The target is a Rieske [2Fe-2S] domain-containing protein from Cyanophyceae.

Target sequence: MTFPFSATRRRLLFFAASFASTFGTAIAAFGQQSNNSIKQAKPRTDGFEPVVGPASILDEHGKVLTDKVLIVRNSANKKLVAVSPLCAHRNCVVDWKQEKQRFVCPCHGSEFATDGKVVKGPAERGLKPFEAKIENNRFLVKPL

Starting minibinder sequence: SMNKTLLAKIIQFEKLLKELIRHTSDEKKKASFKHILRENKELKRKLKKIMAGNGSSKKAQRKSIYIAILFADLIKLAIRVVNA

This is the structural model for those sequences.
């Protein structure tokens, strides 16, 4: 009996290290240049944490999907919407449906409002919402 | 070039995601990997479009770095799903 998933998991981890080695410095350097910001000299005390990359990514690509946050723009009011990208009960990656203005969990078909609250089951808990703002061409996010 | 190296990495990740989908018995993880695969294919499409134009212009280079940033985030998300 074999576990090909374990072997593929190891290959993913090595791939990630290889990519970070190849592109990590270039991404960091370019992000610093693009933001025209000198760096964060002091720790923030307001609970906001930066998302890597310039805020203009959202308008170029329609969304920002990271391991910690999914950021979109509500097309009706142009406001930022930020939620955890993972459905709370099984860590399924949620999708944004612009025409519905809802997040949809593909694992069970649950739907969530822009504030993360459940609109359609079977999910019992909403998506963790984040406050989001833009400072110096960078997204800042804070859990609500 | 950086764009060719980035495209090769995106294609490698596509193959890894297809293997993860094939070998995962957890249906929720499988659905998440399929979602990440869809996002990765969109990044591939966008990068190929940049490369078909003037890929060496400053504007094109900036767009390619944005793709690399988004790609790095997809890799991190896949690792989080694998380890969930």
């Amino acid at each position: 009996m074999t576990f090909p998933f374990s072997a593929t998991r190891r290959r993913l981890l090595f791939f990630a290290a290889s990519f970070a080695s190849t592109f990590g410095t270039a991404i960091a350097a370019f992000g610093q240049q693009s933001n025209n910001s000198i760096k964060q000299a002091k720790p923030r005390t307001d609970g906001f944490e930066p998302v890597v990359g310039p805020a203009s990514i959202l308008d170029e690509h329609g969304k920002v999907l990271t391991d910690k946050v999914l950021i979109v723009r509500n097309s009706a009011n142009k406001k930022l919407v930020a939620v955890s990208p993972l459905c709370a009960h099984r860590n399924c990656v949620v999708d944004w449906k612009q025409e519905k203005q809802r997040f949809v969990c593909p694992c069970h078909g649950s739907e969530f409002a822009t504030d993360g609250k459940v609109v359609k089951g079977p999910a019992e808990r909403g998506l963790k919402p984040f406050e989001a703002k833009i400072e110096n061409n960078r997204f800042l996010v804070k859990p609500l | 070039s950086m764009n060719k190296t980035l495209l090769a990495k995106i294609i490698q990740f596509e193959k890894l995601l297809k293997e993860l989908i094939r070998h995962t018995s957890d249906e929720k993880k499988k659905a998440s990997f399929k979602h990440i695969l869809r996002e990765n294919k969109e990044l591939k499409r966008k990068l190929k479009k940049i490369m078909a134009g003037n890929g060496s212009s400053k504007k094109a280079q900036r767009k390619s770095i944005y793709i690399a940033i988004l790609f790095a985030d997809l890799i991190k998300l896949a690792i989080r799903v694998v380890n969930a």

All structures and changes in binding described here are computed predictions, unconfirmed by measurement.

## Round 1: D26->E + E39->I

Binder loop residue D26 has no lasting target contact, while E39 in helix 2 forms a salt bridge with target K63, touches L65 and lies near the like-charged D95. Carrying both mutations, the binder forms a weaker predicted interaction than the baseline, here the starting design. I39 only grazes target K63 and L65. The lost salt bridge is a likely cause, although neither mutation is tested alone.

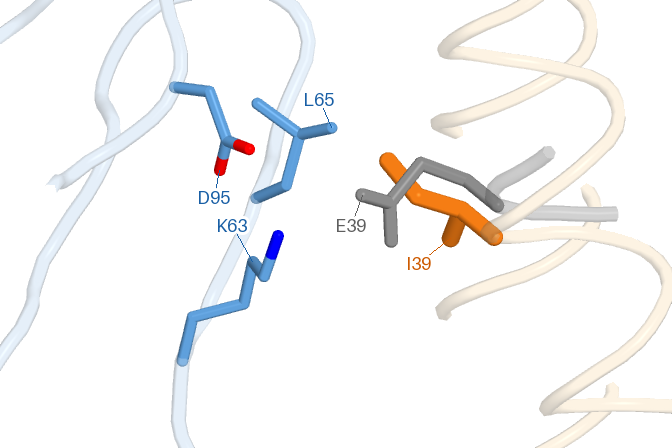
E39->I near target K63, L65 and D95, with the old side chain gray, the new one orange and target residues blue. Dashes in these pictures mark polar contacts in a single prediction; the description keeps to bonds found in a majority of the models.

## Round 2: F13->V

F13 in binder helix 1 rests against target L12 and F15. Predicted binding after the mutation is far worse than that of the baseline. Valine reaches only F15, and binder K9 loses its hydrogen bond to target S18. This hydrophobic patch appears to need the larger side chain.

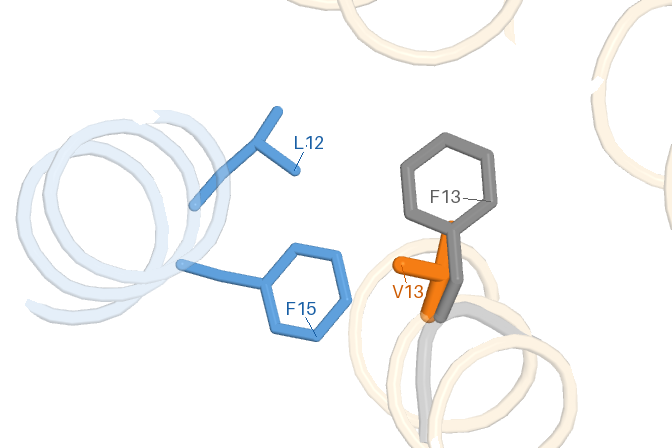
F13->V beside target L12 and F15.

## Round 3: L20->F + L74->M

L20 in binder helix 1 contacts target F5 and T8, and L74 in helix 3 brushes target L65. The variant's predicted affinity sinks below the baseline. F20 trades target F5 for L12, and M74 makes no persistent contact. The ring may be too bulky here, but either mutation could be responsible.

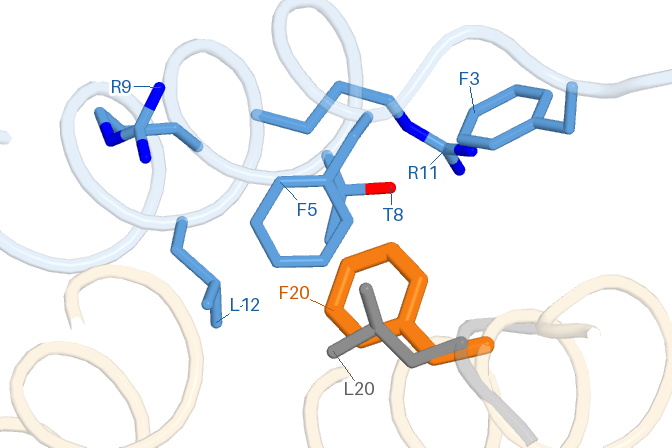
L20->F among target F5, T8 and L12.

## Round 4: L16->I + K28->D

L16 in binder helix 1 touches target R11 and F15, while K28 in helix 2 lies against target C92 and the positively charged R90. In this variant, modelled recognition of the target is better, and it becomes the baseline. I16 adds target L12, and D28 forms a salt bridge with R90 and reaches C107. Turning repulsion into attraction plausibly helps, though the extra packing by I16 may also contribute.

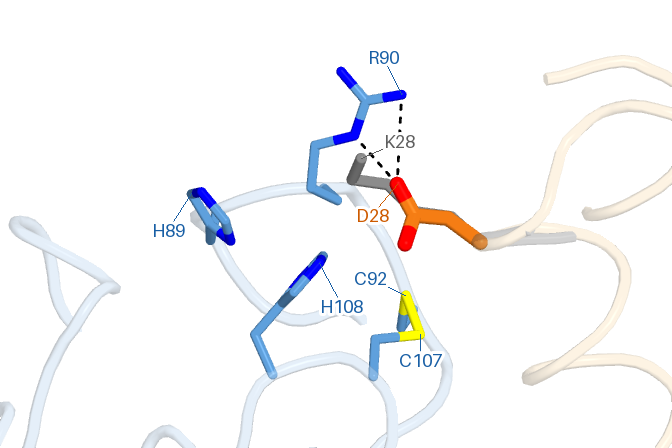
K28->D with target R90, C92 and C107.

## Round 5: I65->M

I65 in binder helix 3 contacts target F30. Carrying methionine, the binder forms a stronger predicted interaction than the baseline, and the mutation is kept. M65 spans target A26, I27 and F30, and binder I69 also gains F30. The longer, flexible side chain probably covers this hydrophobic helix face more fully.

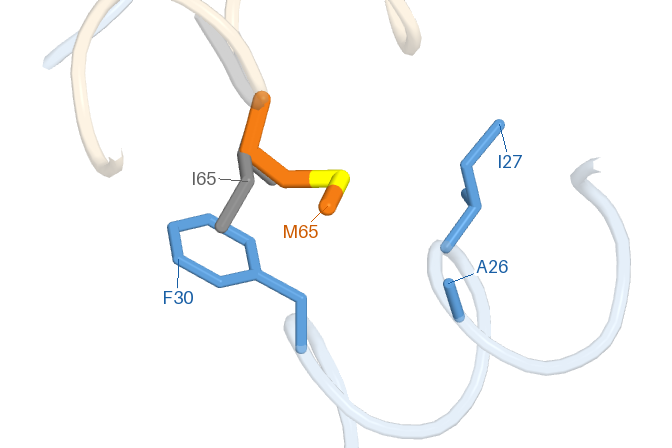
I65->M beside target A26, I27 and F30.

## Round 6: H23->Y

H23 in binder helix 1 lies against target F3, P4 and F5 and hydrogen-bonds to the F3 backbone. Computed binding after the mutation is on par with the baseline, which stays unchanged. Tyrosine retains only P4 and F5, suggesting that the F3 contacts are dispensable.

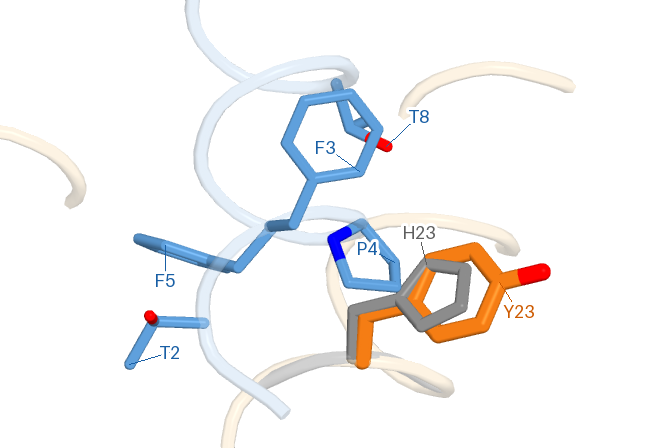
H23->Y near target F3, P4 and F5.

## Round 7: I69->P + A72->R

In binder helix 3, I69 touches target I27, F30, V52 and I57, and A72 touches target F19. The variant's affinity is expected to stay level with the baseline, and neither mutation is kept. P69 only skims target V52 and G53, while R72 contacts F19 and I27. Arginine may compensate in part, but given the lost packing and proline's tendency to disrupt helices, the contacts do not readily explain this result.

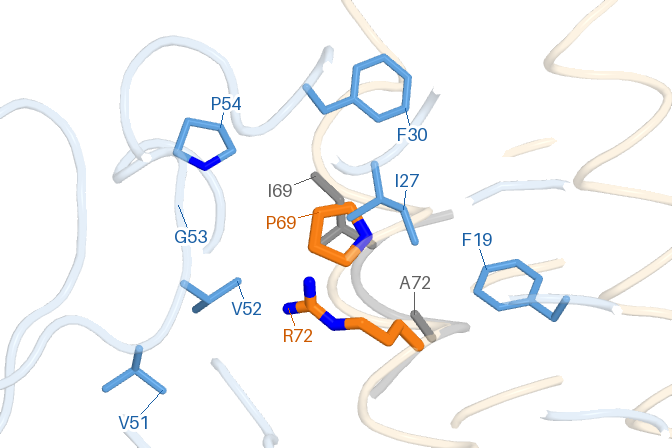
I69->P + A72->R among target F19, I27, F30, V52 and G53.

## Round 8: Q12->L + E39->W

Q12 in binder helix 1 touches target F15, and binder E39 pairs with target K63. In this variant, predicted recognition of the target is far poorer. Binder L12 keeps the F15 contact, while W39 lies against target K63, V64, L65 and L70 without a salt bridge. As in round 1, binder Y66 also loses its hydrogen bond to target S56. Both rounds point to a need for glutamate at position 39, though neither isolates it.

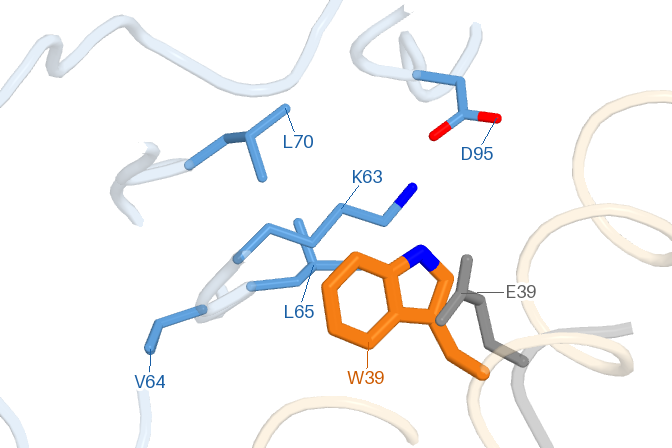
E39->W with target K63, V64, L65 and L70.

## Round 9: R62->V

In the baseline, R62 of binder helix 3 forms a salt bridge with target E60. Carrying valine, the binder forms a modelled interaction that matches the baseline, so arginine stays. V62 rests on target F30, which may offset the lost charge pair.

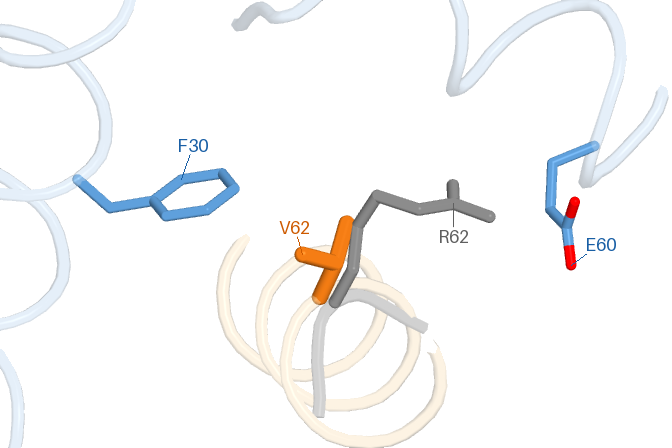
R62->V near target F30 and E60.

## Round 10: K15->R

K15 in binder helix 1 makes no sustained target contact. Predicted binding after the mutation is on par with the baseline, and lysine is retained. Arginine likewise stays out of contact and preserves the charge, which probably explains the tolerance.

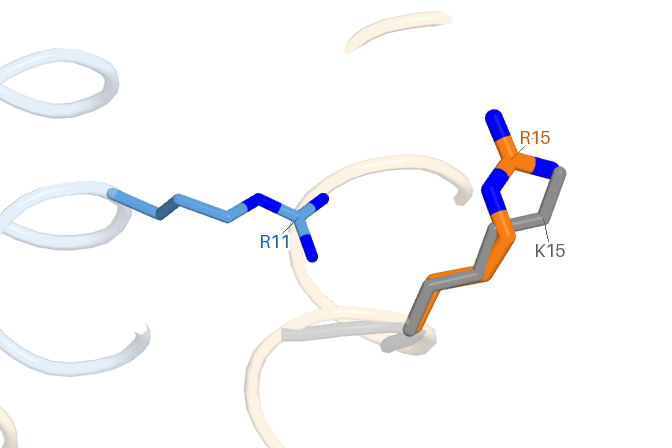
K15->R with target R11.

## Round 11: Y66->W

Y66 in binder helix 3 contacts target F30, P54, I57 and E60 and hydrogen-bonds to S56. The variant's computed affinity falls below the baseline. Tryptophan gains target V52 and G53 but loses E60 and the S56 bond, and binder I69 parts from target I57. Tyrosine's hydroxyl and smaller ring seem to suit this site better.

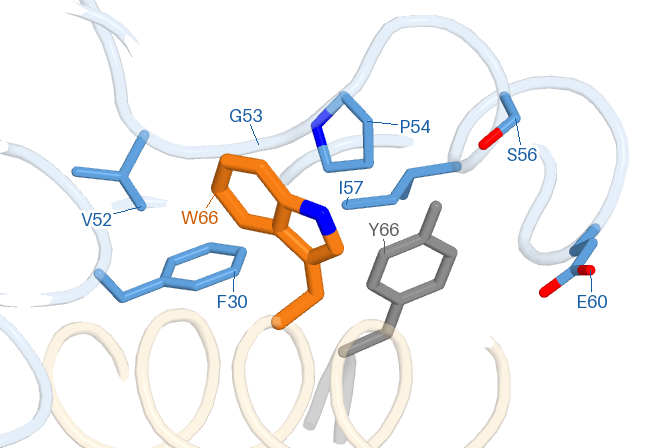
Y66->W among target F30, P54, S56, I57 and E60.

## Round 12: L20->Q + A68->M

Binder L20 touches target F5 and T8, and A68 in helix 3 touches target I27. In this variant, predicted recognition is intact but no better, so the baseline stands. Q20 gives up target F5 and hydrogen-bonds to the T8 backbone. M68 adds target F23, while binder M65 and I69 lose I27, so gains and losses may cancel.

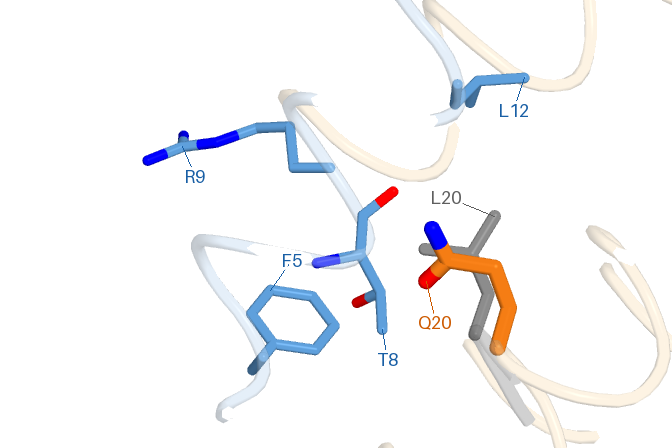
L20->Q near target F5 and T8.

## Round 13: K63->E

The binder's own K63, in helix 3, makes marginal contact with target E60. Carrying glutamate, the binder forms a weaker predicted interaction than the baseline. The mutation brings a negative charge close to E60, making repulsion the likely cause.

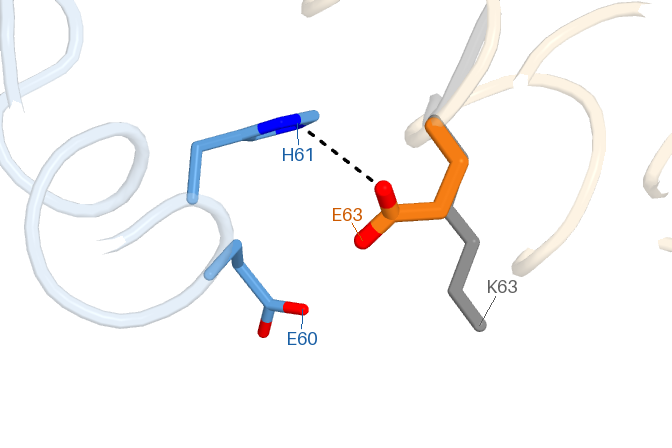
Binder K63->E beside target E60 and H61.

## Round 14: I16->W

Binder I16 contacts target R11, L12 and F15. Modelled binding after the mutation is worse than that of the baseline. Tryptophan exchanges F15 for target T8, and binder T24 loses target F5. The large ring probably fits poorly between the two helices.

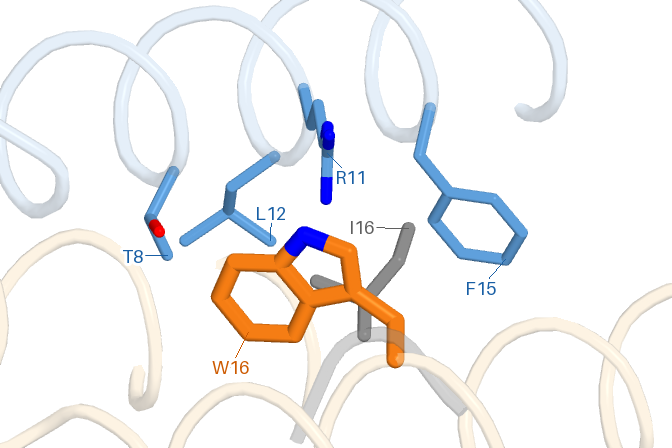
I16->W among target T8, R11, L12 and F15.

## Round 15: S32->M

S32 in binder helix 2 touches target V93 and hydrogen-bonds to its backbone. The variant's predicted affinity drops below the baseline. Methionine contacts target C92, V93 and C107, but the hydrogen bonds from binder positions 32 and 35 to V93 both disappear. The added packing apparently cannot replace them.

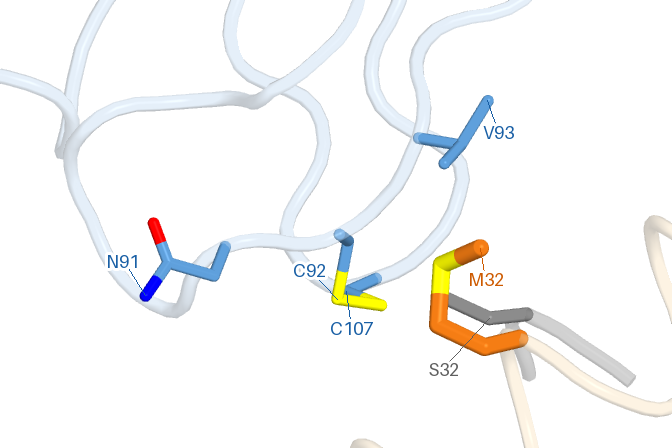
S32->M with target C92, V93 and C107.

## Round 16: H23->Y + R62->K

Binder H23 bonds to the target F3 backbone, and binder R62 pairs with target E60. In this variant, computed recognition is about the same, and the baseline is retained. Y23 touches target P4 and F5, and K62 touches F30. As in rounds 6 and 9, neither polar contact seems essential.

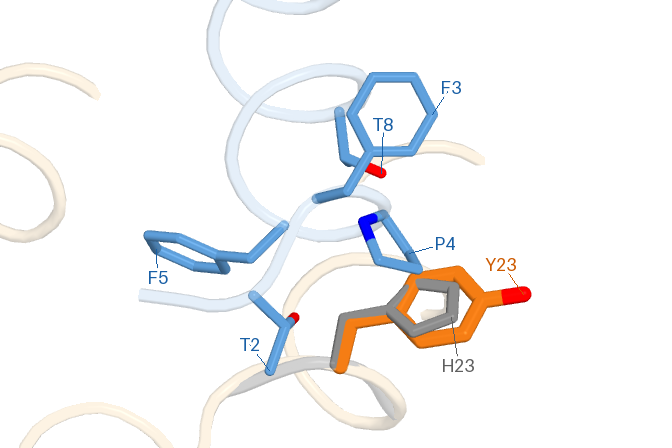
H23->Y beside target F3, P4 and F5.

## Round 17: Q12->M

Binder Q12 lies against target F15. Carrying methionine, the binder forms a predicted interaction that matches the baseline, so glutamine stays. M12 makes the same contact, suggesting that a similarly sized nonpolar side chain adds little here.

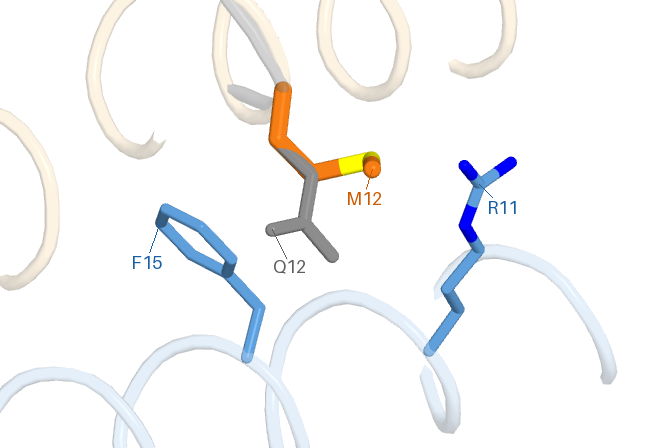
Q12->M near target R11 and F15.

## Round 18: D73->A

D73 in binder helix 3 touches target T66 and sits near the negatively charged D67. Predicted binding after the mutation is better than that of the baseline, and alanine is kept. A73 preserves the T66 contact, which binder L77 now shares. Relief of repulsion from target D67 is the likely reason.

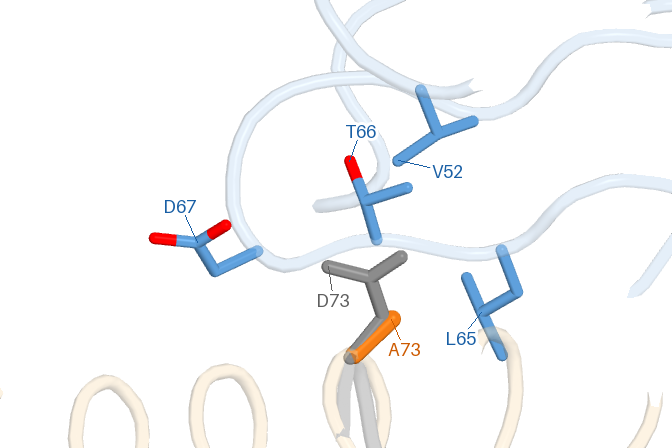
D73->A beside target T66 and D67.

## Final design

The best design carries L16->I + K28->D + I65->M + D73->A and is predicted to bind far better than the start, with a confidently modelled interface.

Final sequence: SMNKTLLAKIIQFEKILKELIRHTSDEDKKASFKHILRENKELKRKLKKIMAGNGSSKKAQRKSMYIAILFAALIKLAIRVVNA

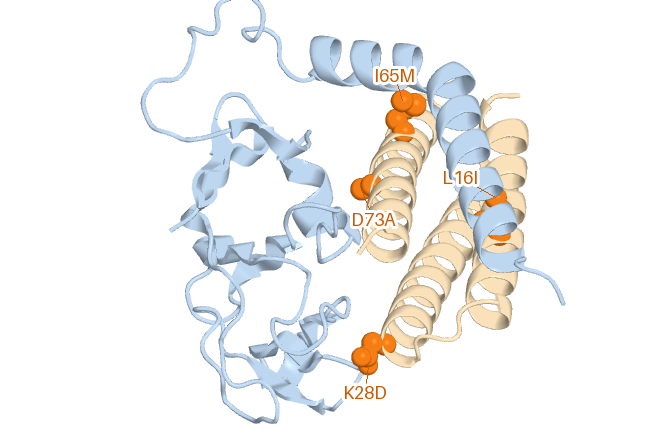
The final complex, with the target pale blue, the binder pale orange and side chains that differ from the start as orange spheres.

## What the predictions favor

The predictions favor well-fitted hydrophobic side chains along the target surface from L12 to F30: phenylalanine at binder position 13, methionine at 65 and a medium-sized aliphatic residue at 16. Binder F71, I75 and I79 also line this surface but are untested.

Elsewhere they favor matched polar chemistry. Acidic residues at binder positions 28 and 39 pair with target R90 and K63, although that evidence comes from double mutations. Binder S32 and H35 hydrogen-bond to the target V93 backbone, binder Y66 bonds to target S56, and a small neutral residue suits position 73. Binder positions 15, 23 and 62 tolerate the substitutions tried, and position 12 accepts methionine.

The changes to avoid, by these predictions, are acidic residues at binder positions 63 and 73, near target E60 and D67, a small side chain at 13, tryptophan at 16 or 66, and hydrophobic replacements at 32 or, probably, 39.